Binding a sulfur transferase: mutations in a three-helix contact surface, trial by trial

The target is a TIGR01244 family sulfur transferase from Microbaculum marinum; the sequence shown may be one domain of it. The binder is a 65-residue minibinder. All structures and binding outcomes here come from computation, not from experiment.

Target sequence: MMANIFRMEDGVFVGSQLTEADIDALPAKGFRTLVVNRPDGEADDQMSHDAARAAAQRNGLAFHYQPVESVDATEDWAVAGFRDLLDSVERPALFCCRTGNRSTLMWAQAAVSRLGVDAVIDAAAKAGCDFEPIRDIFEDLARDGGK
Starting binder sequence: MSSFEKKQALLKYLLEGIIPDAEKFVKKLSEENVIEFLRKIEKLRQKPGYEDDIREEAKNYLKLN

Backbone model:
């Protein structure tokens, strides 16, 4: 079974939990960076970030472990950390968690000042994340986005 | 929006379609209860049938308040 991978913007993708086979397939898809947002130990059968790192290394991918619990995905520190990687990593980059939802939410908050509220909501919807009900979060961030 | 207001919005969003009047329910919860419930939802969502488990958990919060 292959992980679900969705494009958020040029060179930025989010995805569900990967297997080693999924990681081995990333170079052929052109990926340069893998970021894991899922903390170790959420499920008994979850691949550890150490195993993901090893798989990424043997495939020539840059690897970052930046775990965020779902409850923390709207925290300023989590969004700021996501934005730092978004601005610095080699693209195409894949950010993954359990289903992709957590990574999509952090991406949308990190990108909204640059892309606008409608754009991040539309991109999230294509990834199966209906963020229209929480539009206020993105509108708030867009108003505060460096002005 | 405060951290608390964002968490309220998330909890309301996750409960929509699972419990009636999610907005009214969430407004009754303390910040500690909102955070606790969000963490429980993440754990519950890892198994099939989680919506019934979420409904049962919501009843527990109604009893406390």
């Amino acid at each position: 079974m292959m992980a679900n991978i969705f494009r958020m913007e040029d060179g930025v993708f989010v995805g569900s939990q990967l297997t080693e086979a999924d990681i081995d397939a990333l170079p052929a898809k052109g990926f340069r960076t893998l970021v894991v947002n899922r903390p170790d130990g959420e499920a008994d059968d979850q691949m550890s970030h150490d195993a993901a790192r090893a798989a990424a290394q043997r495939n020539g991918l840059a690897f970052h472990y930046q775990p965020v619990e779902s409850v923390d995905a709207t925290e300023d520190w989590a969004v700021a950390g996501f934005r730092d990687l978004l601005d610095s990593v080699e693209r195409p980059a894949l950010f993954c968690c359990r289903t992709g939802n957590r990574s999509t939410l952090m991406w949308a908050q990190a990108a909204v000042s640059r892309l606008g509220v409608d754009a991040v909501i539309d991109a999230a919807a294509k990834a199966g994340c209906d963020f229209e009900p929480i539009r206020d979060i993105f509108e708030d961030l867009a108003r505060d986005g460096g002005k | 929006m405060s951290s608390f207001e964002k968490k309220q919005a998330l909890l309301k969003y996750l409960l929509e379609g699972i419990i009636p009047d999610a907005e009214k329910f969430v407004k009754k919860l303390s910040e500690e209860n909102v955070i606790e419930f969000l963490r429980k939802i993440e754990k519950l969502r890892q198994k099939p049938g989680y919506e019934d488990d979420i409904r049962e958990e919501a009843k527990n919060y109604l009893k406390l308040n």

The target's site mixes charged and apolar surface. Acidic Glu69, Glu75 and Asp76 lie near basic Arg98 and Arg102, while Val71, Leu105, Ile134 and Ile137 offer greasy patches. The binder meets them mainly with helix 1 and helix 3. In helix 1, Lys6 pairs with target Asp76, Lys7 pairs with target Glu75, and Tyr13 reaches the loop around target Asp130 and Pro133. In helix 3, Ile35 and Leu38 cover target Val71, Arg39 pairs with target Glu69, and Glu42 pairs with target Arg98 and Arg102. Each trial below is compared with the parent sequence, the best design so far.

Trial 1. The mutations are Met1 to Phe, Leu10 to Ser, Tyr13 to Glu and Arg39 to Ile. The variant is predicted to bind much worse, so the parent sequence stays. The model finds no dependable placement for it, leaving no new contacts to compare. In the parent, Leu10 touches target Thr74 and Leu105, and Tyr13 hydrogen-bonds to the backbone of target Asp130. Placing acidic Glu13 near that aspartate probably hurts, but four changes share the result.

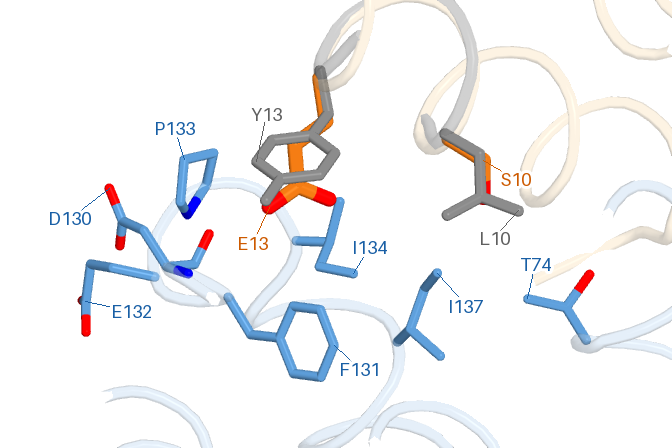
Tyr13 to Glu and Leu10 to Ser, laid onto the earlier design's pose, with old side chains gray, new ones orange and target residues blue, including Asp130, Pro133 and Ile137. Each close-up shows one of several predicted models, with close polar atoms joined by dashes; a bond that most other predictions lack is treated as absent in the text.

Trial 2. Two helix 1 residues change: Lys7 to Gly and Tyr13 to Val. Predicted binding is much weaker, and the parent sequence is kept. Again no trustworthy pose emerges. Lys7 had paired with target Glu75, and glycine has no side chain to replace that charge. Valine likewise cannot make Tyr13's side-chain hydrogen bond. Either loss could contribute.

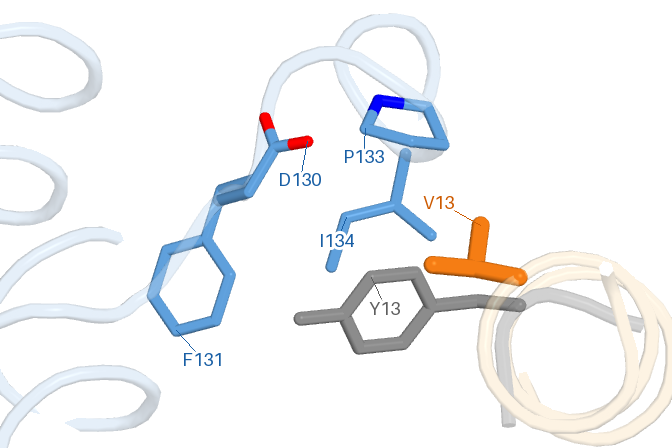
Tyr13 to Val, laid onto the earlier design's pose, near target Asp130, Phe131, Pro133 and Ile134.

Trial 3. Here Arg45 becomes Tyr in helix 3 and Lys59 becomes Glu in helix 4. The variant is inferior by the computed score and is not carried forward. Arg45 sits close to target Arg98, a like charge. Tyr45 removes that clash and rests against Arg98, yet neighboring Gln46 loses its own contact there. Residue 59 has no steady target contact before or after. The contacts alone do not settle why the score falls.

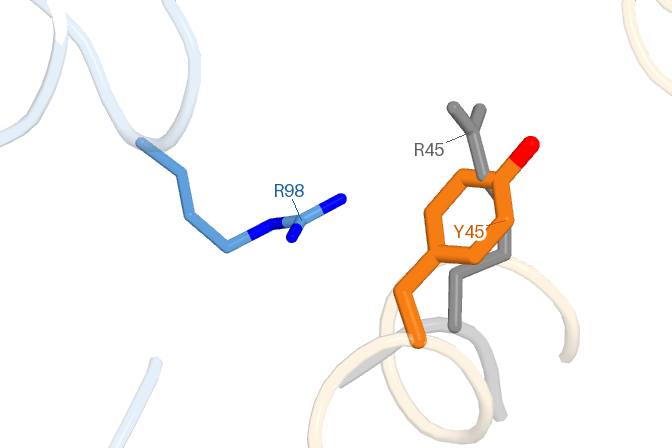
Arg45 to Tyr beside target Arg98.

Trial 4. The mutations are Ala9 to Val in helix 1 and Leu38 to Lys in helix 3. Predicted binding is weaker, so the parent sequence remains. Val9 fills in against target Ile134 and Ile137, and Leu10 also gains Ile137. Lys38 still touches target Val71, but a charged side chain is probably a poorer partner for that apolar residue. Binder Glu42 also loses its salt bridge with target Arg102.

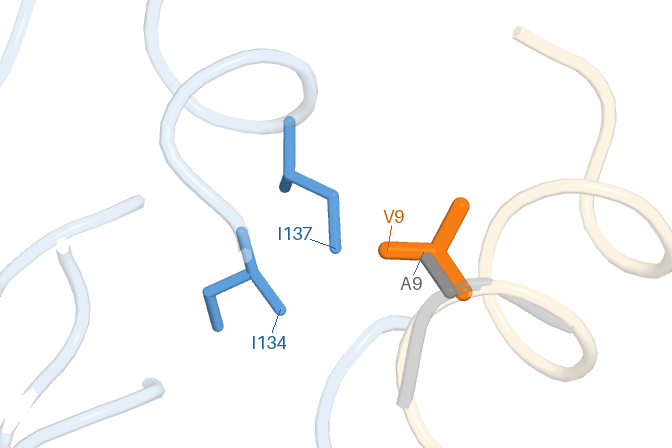
Ala9 to Val beside target Ile134 and Ile137.

Trial 5. Two helix 1 residues become arginine: Lys6 to Arg and Tyr13 to Arg. The pair is predicted to bind better, and both mutations enter the parent sequence. Arg6 keeps the salt bridge with target Asp76 and adds a side-chain hydrogen bond to the backbone of target Thr74. Arg13 keeps the hydrogen bond to the Asp130 backbone and lies along target Phe131, Pro133 and Ile134. Arginine's long, hydrogen-bonding side chain plausibly suits both places, though the trial cannot separate them.

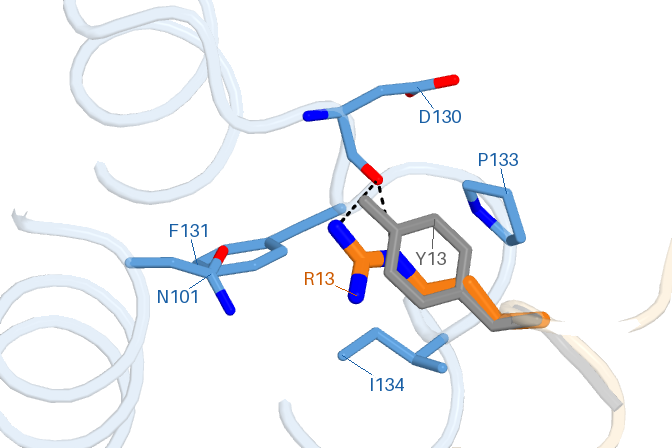
Tyr13 to Arg near target Asn101, Asp130, Phe131, Pro133 and Ile134.

Trial 6. Four mutations come together: Met1 to Leu, Leu10 to Ile, Glu42 to Asp and Lys43 to Glu. The result is predicted to bind worse and is set aside. Leu1 keeps every contact of Met1, and Ile10 exchanges target Leu105 for Ile134 and Ile137. Asp42 holds target Arg98 but loses Ser70 and Arg102, perhaps because its side chain is shorter than glutamate's. Residue 43 has no steady target contact either way.

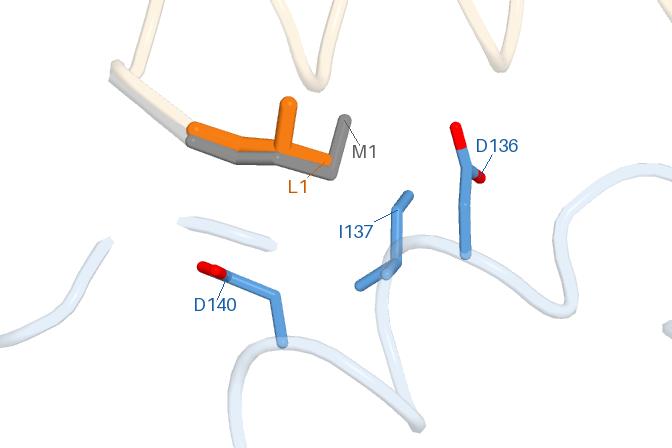
Met1 to Leu beside target Asp136, Ile137 and Asp140.

Trial 7. The mutations are Ser2 to Thr, Glu16 to Lys, Tyr50 to Pro and Asn60 to Lys. Together they are superior by the computed score, and all four join the parent sequence. Only Lys16 comes near the target, grazing Pro133. Elsewhere, the backbone of Arg45 now hydrogen-bonds to target Arg98, and Gln46 hydrogen-bonds to target Arg38. These gains may help, but nothing shows which mutation matters.

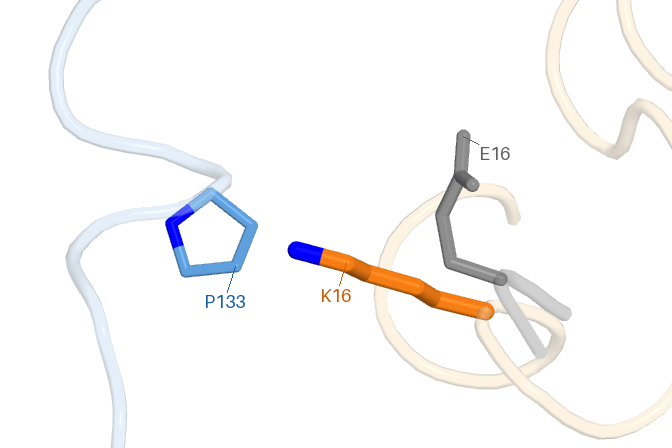
Glu16 to Lys near target Pro133.

Trial 8. The changes are Arg13 to Val, Lys24 to Glu, Arg45 to Tyr and Gln46 to Asn. Predicted binding is much weaker, and the parent sequence stands. Val13 keeps only target Pro133, giving up hydrogen bonds to Asn101 and the Asp130 backbone. Tyr45 and Asn46 make only marginal contact, and residue 24 has none. Valine's lack of polar side-chain groups probably accounts for part of the loss.

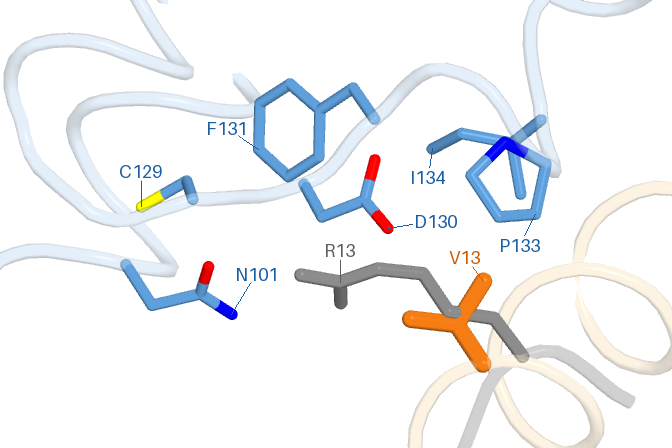
Arg13 to Val near target Asn101, Asp130, Phe131 and Pro133.

Trial 9. Now Met1 becomes Lys, Ala9 becomes Met, Arg13 becomes Val and Gln46 becomes Asn. This combination is predicted to bind worse, so none of it is kept. Met9 and Leu10 both gain target Ile134, and Asn46 hydrogen-bonds to the backbone of target Glu42. Against that, Lys1 keeps its backbone hydrogen bond to Asp140 but loses its side-chain contacts, and Val13 again keeps only Pro133. The added apolar contact apparently does not compensate.

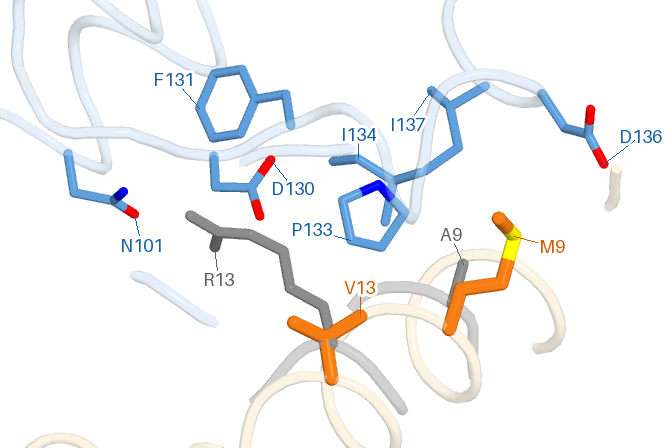
Arg13 to Val and Ala9 to Met near target Asn101, Pro133, Ile134 and Ile137.

Trial 10. Both helix 1 arginines are replaced: Arg6 to Ile and Arg13 to Gln. The variant is far inferior by the computed score, and the parent sequence keeps its arginines. No reliable pose is found. Isoleucine cannot form Arg6's salt bridge with target Asp76, a likely cost. Glutamine is polar but uncharged and shorter than arginine; its separate effect is unknown.

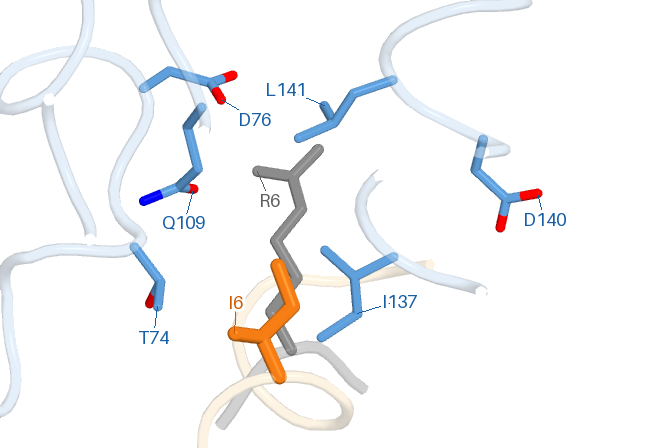
Arg6 to Ile near target Thr74, Asp76 and Ile137.

Trial 11. A single mutation, Phe25 to Tyr, alters helix 2. Predicted binding is about the same, and the parent sequence does not change. Neither side chain has a steady target contact. Gln46 loses its hydrogen bond to target Arg38, which suggests that this bond contributes little by itself.

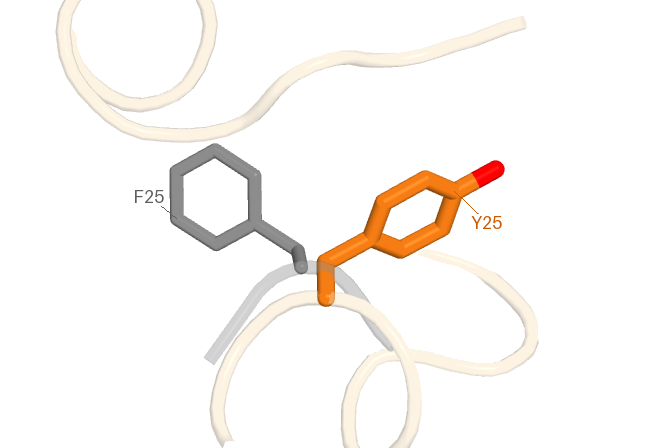
Phe25 to Tyr, with no target residue close enough to be drawn.

Trial 12. Leu14 to Glu, in helix 1, is tested alone. It is predicted to bind better, and Glu14 enters the parent sequence. Position 14 has no steady target contact with either residue. The one recorded change is distant: Arg45 no longer crowds the like charge of target Arg98. The contacts do not explain the improvement, although a polar residue would suit a position facing water.

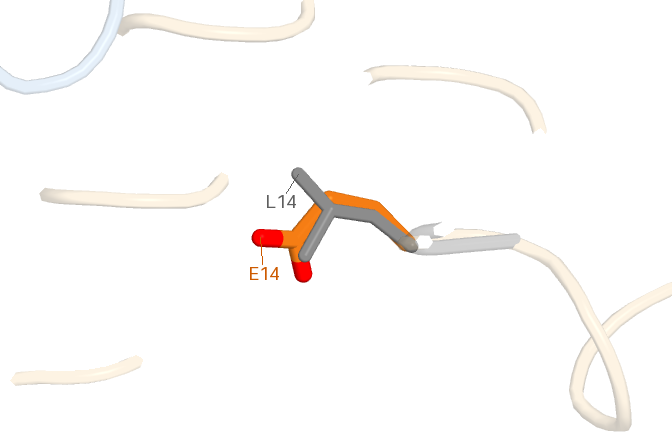
Leu14 to Glu, with no target residue close enough to be drawn.

Trial 13. Arg39 to Lys, in helix 3, is also a lone mutation. Predicted binding is essentially unchanged, and Arg39 stays. Lys39 still touches target Val71 but loses the salt bridge with target Glu69. Meanwhile Lys16 gains one with target Asp130, which may offset the loss.

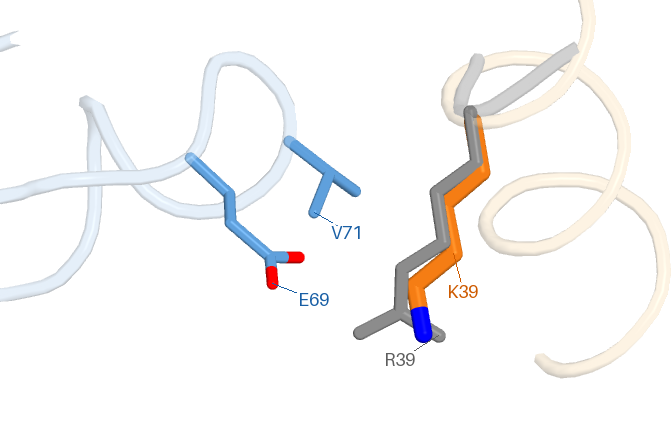
Arg39 to Lys beside target Glu69 and Val71.

Trial 14. Ala9 to Ser in helix 1 is paired with Phe37 to Leu in helix 3. The score barely moves, so neither is adopted. Ser9 keeps target Ile137 and adds a hydrogen bond to target Asp136, while Lys16 pairs with Asp130. Residue 37 has no steady target contact. The extra polar contacts bring no clear predicted gain.

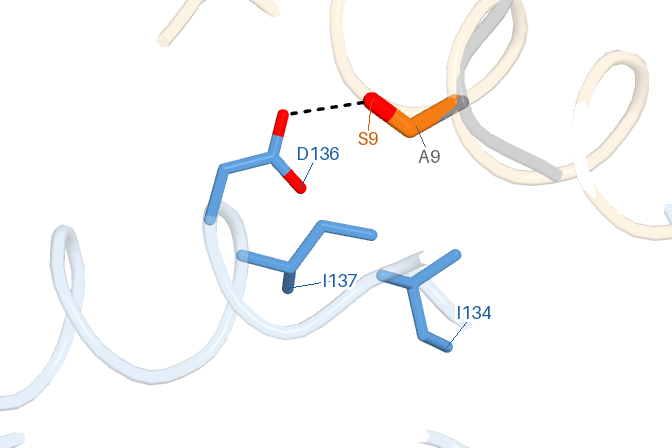
Ala9 to Ser, from the pair with Phe37 to Leu, near target Ile134, Asp136 and Ile137.

Trial 15. Ala9 to Ser is now made by itself. Again there is no real difference in predicted binding, and Ala9 remains. Ser9 makes the same hydrogen bond to target Asp136 and keeps Ile137. That bond may simply replace one with water, leaving little net benefit.

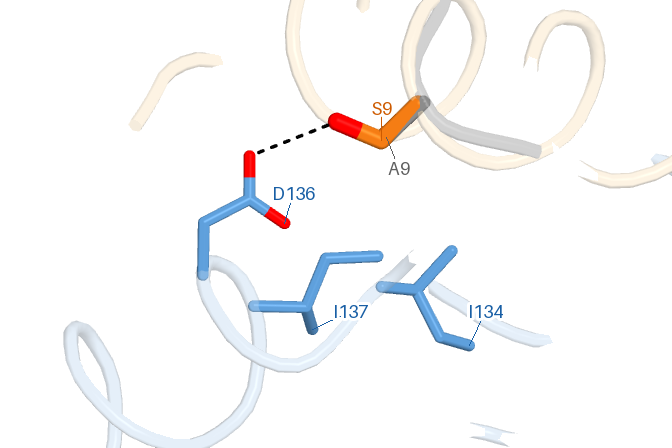
Ala9 to Ser as a single mutation near target Ile134, Asp136 and Ile137.

Trial 16. The mutations are Arg6 to His, Arg13 to Phe, Ile35 to Pro and Glu42 to Gln. Together they are predicted to bind far worse, and the parent sequence is retained. His6 loses target Asp76, and Phe13 gains apolar contact but loses both hydrogen bonds. Gln42 loses its salt bridges with target Arg98 and Arg102, and Pro35 hardly meets Val71. Proline also tends to disrupt helices, a likely but unisolated contributor.

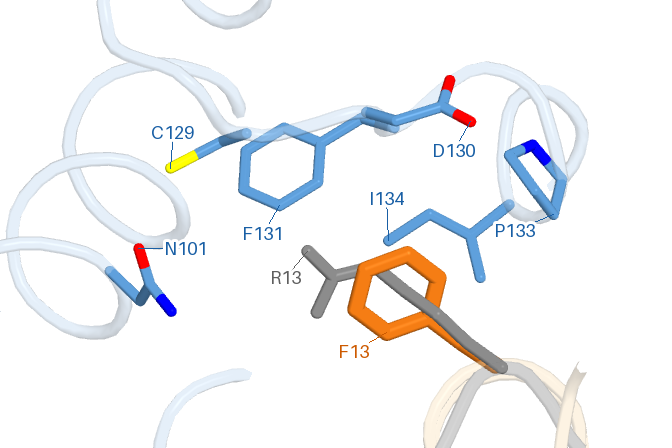
Arg13 to Phe near target Asn101, Asp130, Phe131, Pro133 and Ile134.

The best design is therefore the parent sequence left by trial 12, carrying the mutations from trials 5, 7 and 12. It is predicted to bind far better than the start, with a confidently modelled interface.

Final binder sequence: MTSFERKQALLKRELKGIIPDAEKFVKKLSEENVIEFLRKIEKLRQKPGPEDDIREEAKKYLKLN

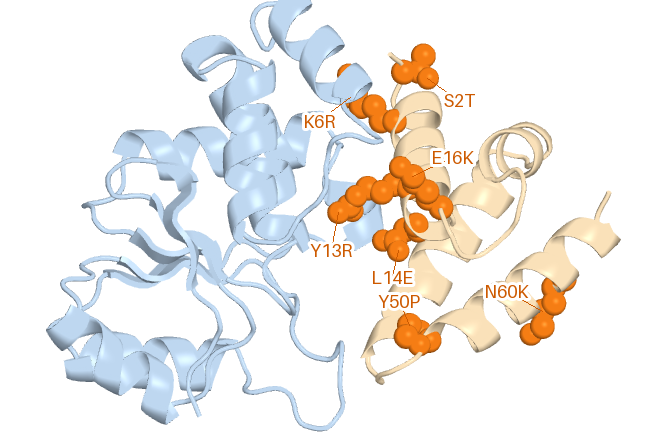
The whole final complex, with the target pale blue, the binder pale orange, and side chains that differ from the start shown as orange spheres.

What this target wants from a binder, as far as the predictions show, is charge matched to charge around a modest apolar core. At position 6 they favor a basic residue facing target Asp76, with arginine in the best design; isoleucine and histidine appear only in much weaker combinations. At position 13 they favor arginine, which combines hydrogen bonds with contact along Phe131, Pro133 and Ile134. Valine, glutamate, glutamine and phenylalanine all appear there in losing variants, though never alone.

At position 42, glutamate reaches both Arg98 and Arg102; aspartate and glutamine lose some or all of that pairing, again in mixed trials. Position 39 tolerates arginine or lysine. Positions 35 and 38 seem best left apolar against Val71, and proline at 35 looks risky. Position 9 accepts alanine or serine equally, while larger valine and methionine occur only in weaker combinations. Glutamate at 14 is the one gain seen from a single mutation, a reminder that residues away from the interface can matter too. Above all, the predictions advise against trading the charged and hydrogen-bonding contacts of helix 1 for extra greasy surface.